# Substitutions in a nanobody against a D-Ala-D-Ala dipeptidase

Target, the D-Ala-D-Ala dipeptidase from Hymenobacter: MAAEPSAFSITTSAAEYRRYLLGNAEGEMLDVAKLIPGLVLDLRFATAQTLLGRPLYARARALLRRPVAEALQRVQATLSGWGLGLCLYDAYHPYSLTTELMCPPDKLVDPPWSHLPHTRGCAVGVGLIELASQRPLPLPTDFHEYQPATHSGYGQLPAHVLFNRSMLLAAMKQQGFANYPGEWWHYAHQRWADFSPLDISFEELG

Starting nanobody, numbered sequentially along the chain: EVQLVESGGGVVQPGGSLRLSCVASRITLDFSVMAWYRQTPGNQRDWLATITPSGKTDYADSVKGRFTVSRDNAKNTVYLQMNSLRPEDTALYYCRDYLFDYWGQGTLVTVSS

Backbone model:
């Protein structure tokens, strides 16, 4: 039986991860809350607001590989010139916990299991906020709300919502992120294939 | 709606050649690792070839040396050149996007005398 390429080897040990960093410093997983002042965090998978009705993480942190974190920092800088900022819903997922996200009770929407970039520290779930008010901007749906408007090409929306979704897309695309068409909030960085999936706890990543 | 659409399948004699195309719409392939698979009735889909965004390729042993995967990002298209075809290459051929895990509907290749 033919097998898929071995490039999908999962790093399960913090010691292995640290040894990798000795020769590849850009593989470092950074805490983006520390790197990006003013970033709003709403890490929904650390709350009961998941498809499973329970938190997926005991202690969640927003971690991304260095070049991805730096790209997100540049997105925030661009948006701040418009009086806007990011709301970060999601970032790194340990690989084993991602499989729990792939078992929704209803398969009417595209599930996120194909999004290995989160397990590589190379993808985010994001929305927009207005910096002055700290209020979220209207976007097509809530995070992880699934209906036709969830799809990034859905056009039967108020003009201001279409504008906000387009602004987010433009700012993210400028910094090397691609949108997952099934979810308006979901972005993967162009470097995603350069880094292995990880199954290492947030605490052990340091 | 995102679509991957394969074309170029058909009937060919053993030893012949076909070139399959996979065209994407409503998604760019620029960052994607793309793959070709094939399937016969009653069996799982078998991986054949992979191509990275930078153009690095890999092949299953059963097709290495006979099949060549390539991409043209300007046309949002991935190709599979199939040479020296054999009856056991008869199958439904699919392309797959690994970044977001989209599949095409498939194109049928029949190798028979």
């Amino acid at each position: 039986m033919a097998a898929e390429p071995s490039a999908f080897s999962i790093t399960t040990s913090a010691a292995e991860y640290r040894r990798y960093l000795l020769g590849n410093a850009e593989g470092e997983m950074l805490d983006v809350a520390k790197l990006i002042p003013g970033l709003v965090l709403d890490l929904r998978f650390a709350t009961a607001q998941t498809l499973l009705g329970r938190p997926l993480y005991a202690r969640a942190r927003a971690l991304l590989r260095r070049p991805v974190a730096e790209a997100l920092q540049r997105v925030q800088a661009t948006l701040s010139g418009w009086g806007l900022g990011l709301c970060l819903y999601d970032a790194y997922h340990p690989y084993s916990l991602t499989t729990e996200l792939m078992c929704p009770p209803d398969k009417l929407v595209d599930p996120p299991w194909s999004h290995l970039p989160h397990t590589r520290g190379c993808a985010v779930g994001v929305g927009l906020i207005e910096l002055a008010s700290q209020r979220p901007l209207p976007l097509p749906t809530d995070f992880h709300e699934y209906q036709p408007a969830t799809h990034s090409g859905y056009g039967q929306l108020p003009a201001h919502v279409l504008f906000n979704r387009s602004m987010l897309l433009a700012a993210m695309k400028q910094q090397g992120f691609a949108n997952y068409p099934g979810e308006w909030w979901h972005y993967a960085h162009q470097r995603w294939a350069d880094f292995s999936p990880l199954d290492i706890s947030f605490e052990e990543l340091g | 709606e995102v679509q991957l659409v394969e074309s170029g399948g058909g009937v060919v004699q053993p030893g012949g050649s076909l070139r399959l195309s996979c065209v994407a719409s409503r998604i760019t392939l620029d960052f994607s690792v793309m793959a070709w698979y094939r399937q016969t009735p009653g069996n799982q889909r078998d991986w054949l070839a992979t191509i990275t965004p930078s153009g690095k390729t890999d092949y299953a042993d059963s097709v290495k040396g006979r099949f060549t995967v390539s991409r043209d990002n300007a046309k949002n298209t991935v190709y599979l050149q199939m040479n020296s075809l054999r009856p056991e290459d008869t199958a439904l051929y699919y392309c797959r996007d690994y970044l977001f895990d989209y599949w095409g509907q498939g194109t049928l290749v029949t190798v028979s005398s």

All structures here, and every verdict on whether a change helps, harms or maintains binding, are computed rather than measured.

## F31L

The binder's F31, in CDR1, rests against target G176, F177, A178 and Q190 and makes a backbone hydrogen bond to W192. Leucine here is predicted to impair binding. The variant cannot be placed reliably on the target, so we can only infer that the broad aromatic ring covers this surface better.

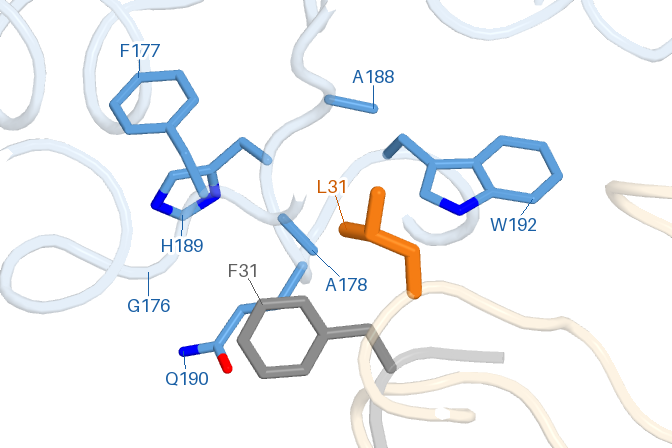
F31L, with the old side chain in gray, the new one in orange, and target residues including F177, Q190 and W192 in blue. Here and below, any dashes link polar atoms that lie close in one sampled model; the text counts only contacts that most of the models share.

## L99R

In the binder's CDR3, L99 lies against target W192. The arginine variant ranks worse than the starting design. No dependable binding geometry emerges, perhaps because a long, charged side chain is a poor replacement at a hydrophobic contact.

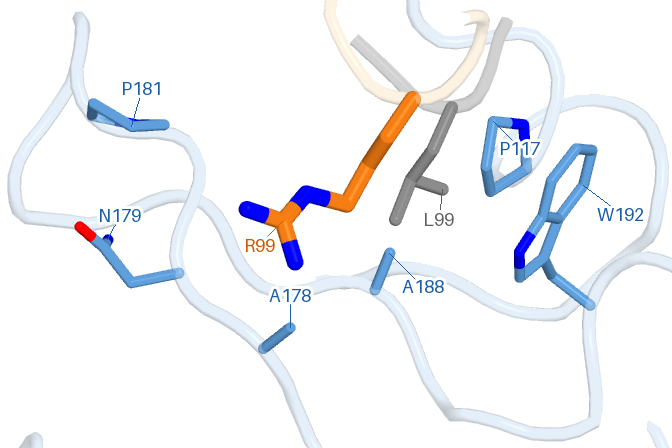
L99R laid onto the earlier design's pose, near target P117, A188 and W192.

## F100A

Alanine removes the ring of binder F100, which touches target Y180 and P181. This is predicted to impair binding. The variant's placement is uncertain, but lost packing is a likely cause, since aromatic rings sit well against tyrosine and proline.

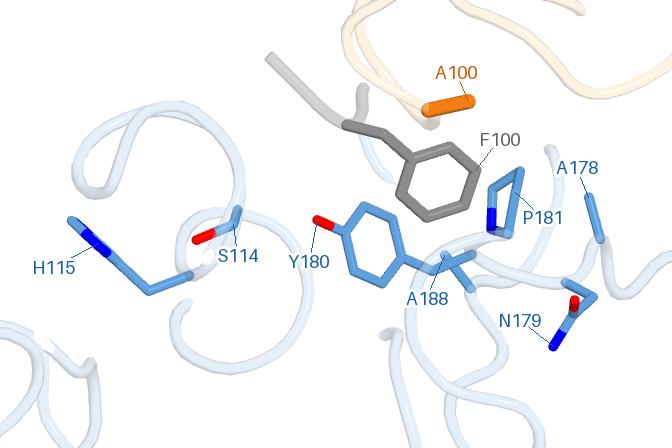
F100A among target residues including Y180 and P181.

## L99M

Methionine keeps binder position 99 hydrophobic where leucine meets target W192. The variant ranks worse, and no trustworthy pose shows why. With arginine also unfavorable, leucine's compact, branched shape may suit this site better than a longer, flexible chain.

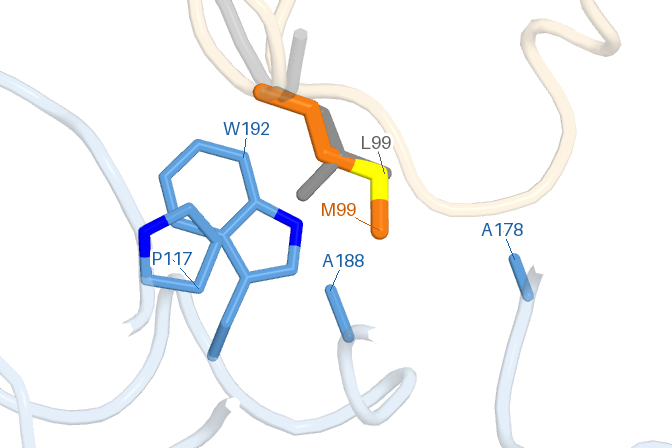
L99M beside target P117, A178, A188 and W192.

## Y98L and D101Y

Binder Y98 contacts target F8, while binder D101 has no consistent partner. Changing them to leucine and tyrosine, respectively, is predicted to impair binding. The resulting complex is too uncertain to interpret, and neither substitution can be blamed alone.

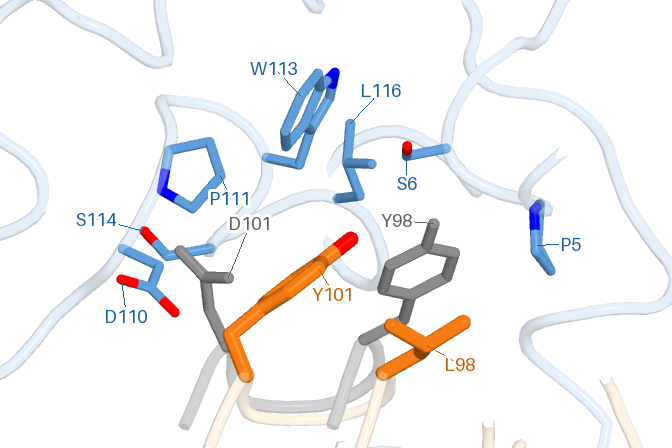
Y98L and D101Y, with target residues including D110, W113 and S114.

## F100W

Tryptophan enlarges the ring that binder F100 sets against target Y180 and P181. This variant ranks far better than the start and becomes the best design so far. W100 keeps those contacts and also reaches target N179, H186 and A188 on nearby strands. The larger indole probably fills a surface that phenylalanine only partly covers.

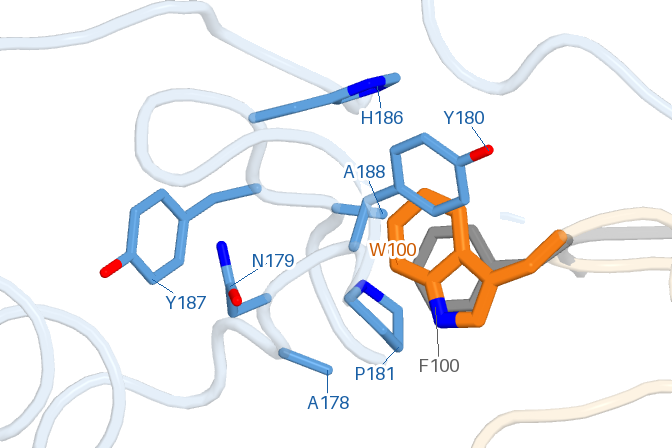
F100W with target N179, Y180, P181, H186 and A188.

## T50V and K56I

In the W100 design, neither T50 nor K56 of the binder's CDR2 holds a steady contact with the target. Valine and isoleucine together are predicted to improve binding, and both are carried forward. Neither new side chain engages the target consistently, although binder Y102 gains contact with target P181. Contacts at the substituted positions do not explain the gain, and the credit cannot be divided.

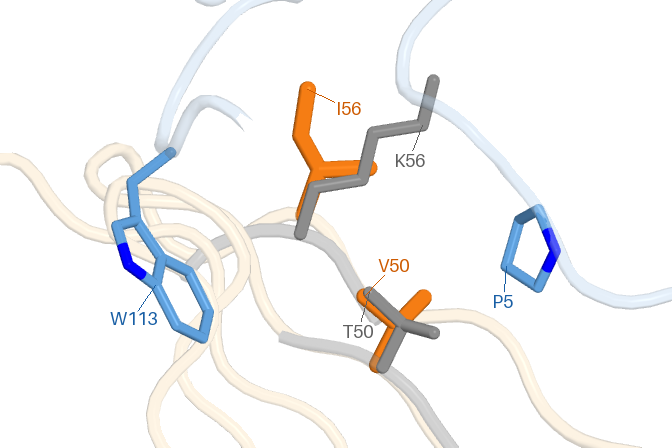
T50V and K56I, with target P5 and W113.

## D101W

In the best design so far, binder D101 lies against target W113. With tryptophan here, the design ranks worse. The binder shifts: W101 meets target L116, binder Y37 hydrogen-bonds to target D110, and binder Y98 touches target S114. These additions do not explain the decline, a reminder that new contacts need not mean a better design.

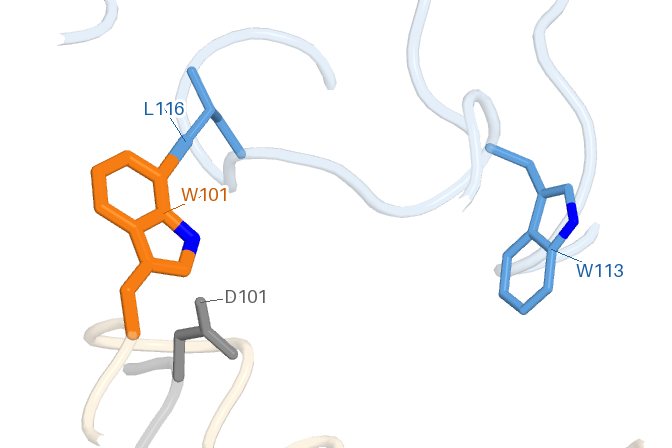
D101W near target W113 and L116.

## D101R

Arginine reverses the charge of the same binder aspartate beside target W113. The substitution is predicted to improve binding and is kept. In the shifted pose, R101 rests on target H115, binder Y37 hydrogen-bonds to target D110, and binder W47 and V50 meet target P111 and F8, respectively. A positive charge plausibly suits the neighborhood of the target's acidic D106 and D110 better than aspartate or neutral tryptophan does.

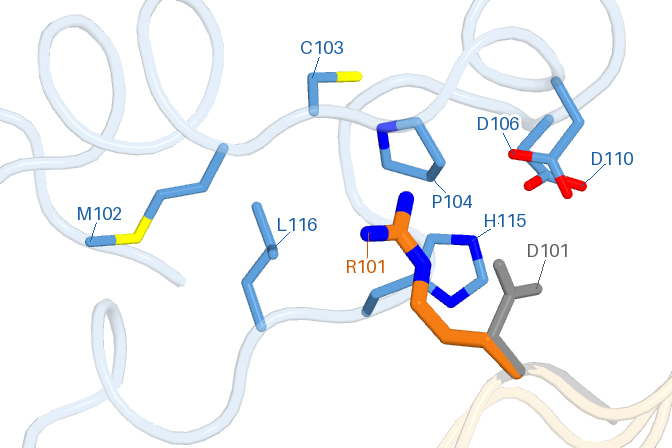
D101R, with the old binder laid onto the new pose, near target D106, D110 and H115.

## Y98E

Binder Y98 now lies along target loop residues W113, S114 and H115. Substituting glutamate gives a variant that ranks far worse. E98 retains only the S114 contact, binder Y37 loses its hydrogen bond to target D110, and binder I56 and D58 leave target F8. Losing the ring probably costs packing, and a negative charge near target D110 may add repulsion.

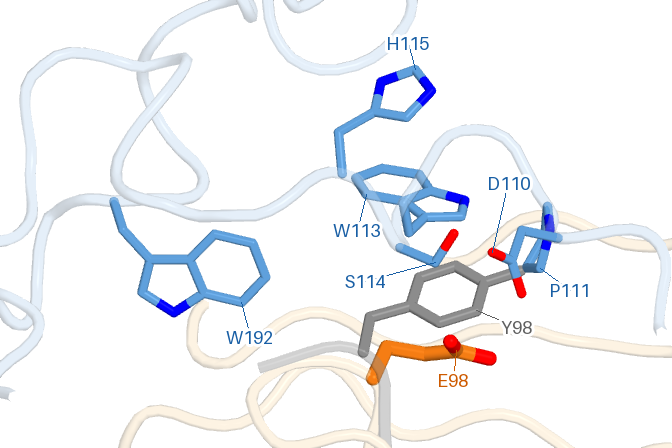
Y98E with target D110, W113, S114 and H115.

## W100F

Binder W100 spans target A178, N179, Y180, P181, H186 and A188. Returning it to phenylalanine is predicted to impair binding severely. Only the Y180 and P181 contacts survive, supporting the idea that tryptophan's reach onto the strands is what matters.

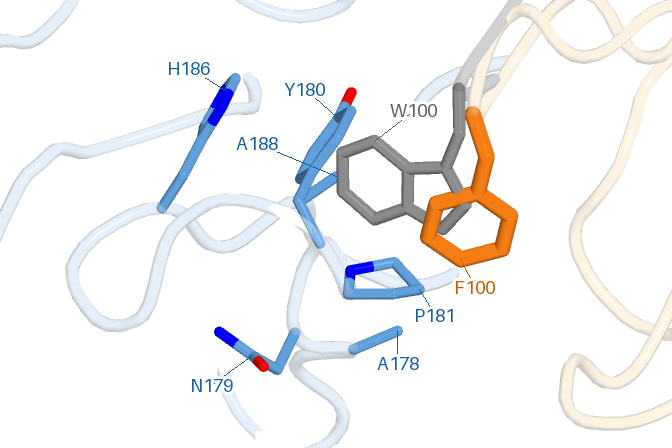
W100F against target A178, N179, Y180, P181, H186 and A188.

## Y102M

Y102, in the binder's CDR3, only grazes target Y180, P181 and G182. The methionine variant ranks far worse. M102 finds no stable partner, and binder R96 loses its salt bridge to target D106, although binder L99 gains contact with target P117. The tyrosine's light contacts hardly account for so large an effect, so it may also help hold CDR3 in shape.

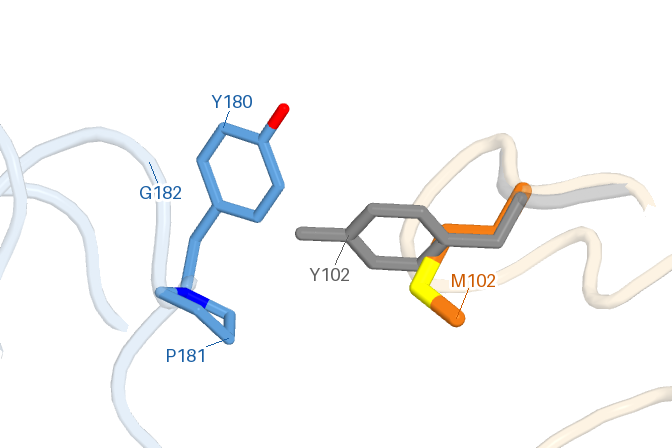
Y102M beside target Y180, P181 and G182.

## D58S

Serine replaces binder D58, a CDR2 residue touching target F8. Predicted binding is essentially unchanged, and D58 stays. S58 keeps the F8 contact and hydrogen-bonds to target E4, while binder I56 reaches target P5. The new hydrogen bond may do little more than replace bonds to water.

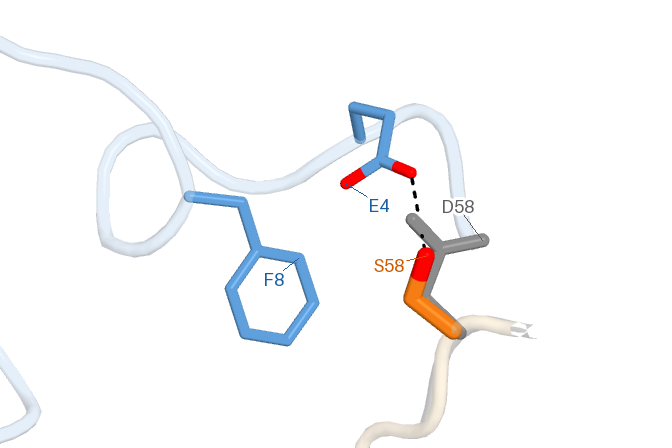
D58S with target E4 and F8.

## W100F and R101D

This variant restores the starting residues at binder W100, on the patch around target Y180, and binder R101, against target H115. It ranks far worse than the best design so far. The pose moves, F100 lacks the contacts with target A178 and H186, and D101 merely brushes target S114. Binder Y37, W47 and V50 lose their respective contacts with target D110, P111 and F8. The earlier single substitutions suggest that both reversals contribute.

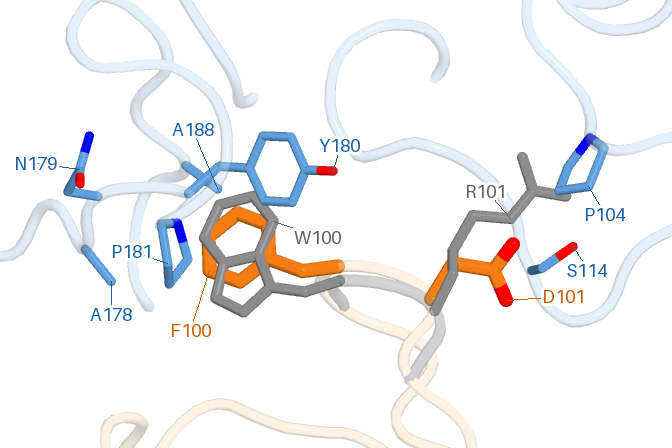
W100F and R101D, with target residues including S114, Y180 and P181.

## R96S

The binder's R96, in CDR3, forms salt bridges with target D106 and D110. Serine is predicted to impair binding greatly. No reliable pose is found, but a short, neutral side chain cannot make those charge pairs, which is the likely cost.

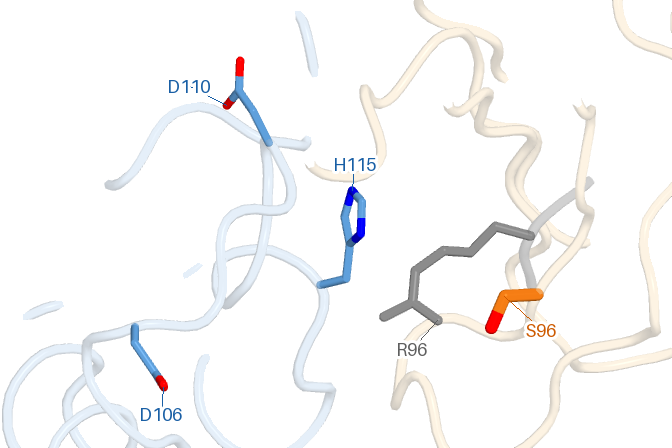
R96S near target D106, D110 and H115.

## Y98H

Histidine puts a smaller, more polar ring where binder Y98 meets target W113, S114 and H115. The variant ranks worse. H98 still touches W113 and S114 and adds a hydrogen bond to S114, but loses H115. Binder F31 and L99 gain contacts with target F177 and P117, while binder Y37, W47 and V50 lose theirs with target D110, P111 and F8. Histidine may preserve part of tyrosine's packing, which would fit a milder penalty than glutamate's.

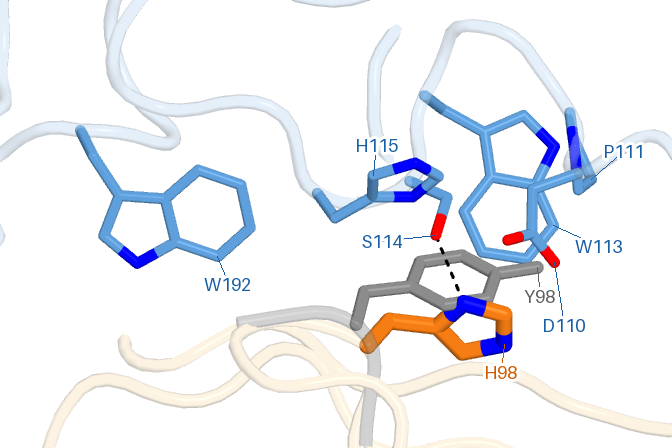
Y98H with target residues including W113, S114 and H115.

## S32D

S32, in the binder's CDR1, makes only glancing contact with target W192. Aspartate is predicted to improve binding and is kept. D32 touches W192 just as lightly, and binder F31 loses its contact with target A178, so the contacts leave this gain unexplained.

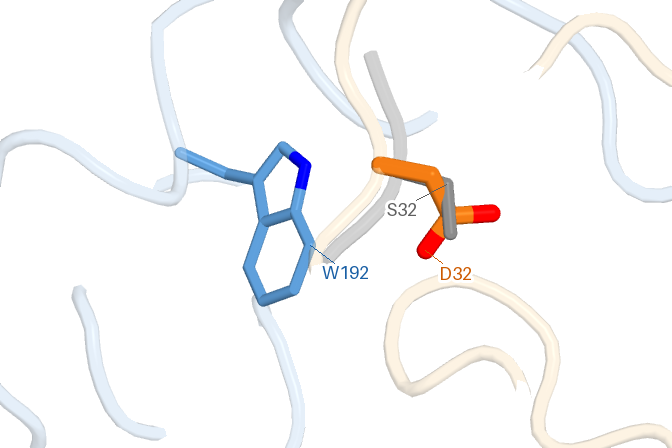
S32D beside target W192.

## S32D, T50V, K56I, F100W and D101R together

The best design overall carries these five substitutions. It ranks far better than the start, and its interface is predicted with confidence.

Final nanobody: EVQLVESGGGVVQPGGSLRLSCVASRITLDFDVMAWYRQTPGNQRDWLAVITPSGITDYADSVKGRFTVSRDNAKNTVYLQMNSLRPEDTALYYCRDYLWRYWGQGTLVTVSS

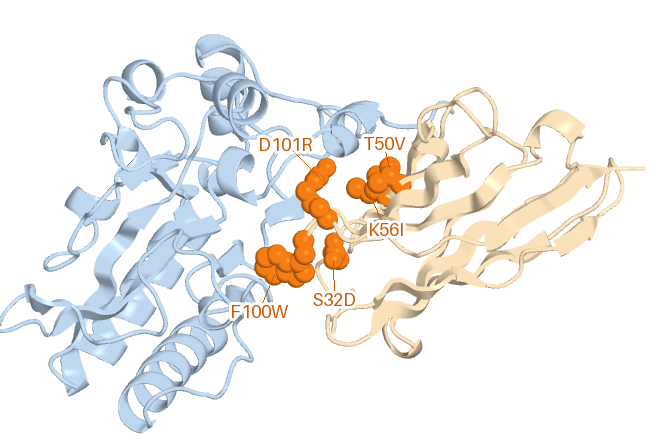
The whole final complex, with the target in pale blue, the binder in pale orange, and side chains that differ from the start as orange spheres.

The predictions favor an interface carried mainly by CDR3. The clearest preference is for tryptophan at binder position 100, large enough to extend from target Y180 and P181 onto the neighboring strands. They also favor arginines at binder positions 96 and 101, both of which form salt bridges with target D110 in the final model.

Around these, the favored binder residues are tyrosine at 98 against target W113 and S114, leucine at 99 against target W192, tyrosine at 102 beside target Y180, and phenylalanine at 31 against target Q190. Binder V50 and I56, which end up on target F8, are supported only as a pair. D32 is favored for unclear reasons, and position 58 accepts aspartate or serine.

The predictions argue against shrinking or removing the binder's rings at 31, 98, 100 and 102, placing long, flexible chains at 99, removing the charge at 96, or putting tryptophan at 101. They also disfavor acidic side chains at 98 and 101, near the target's own aspartates.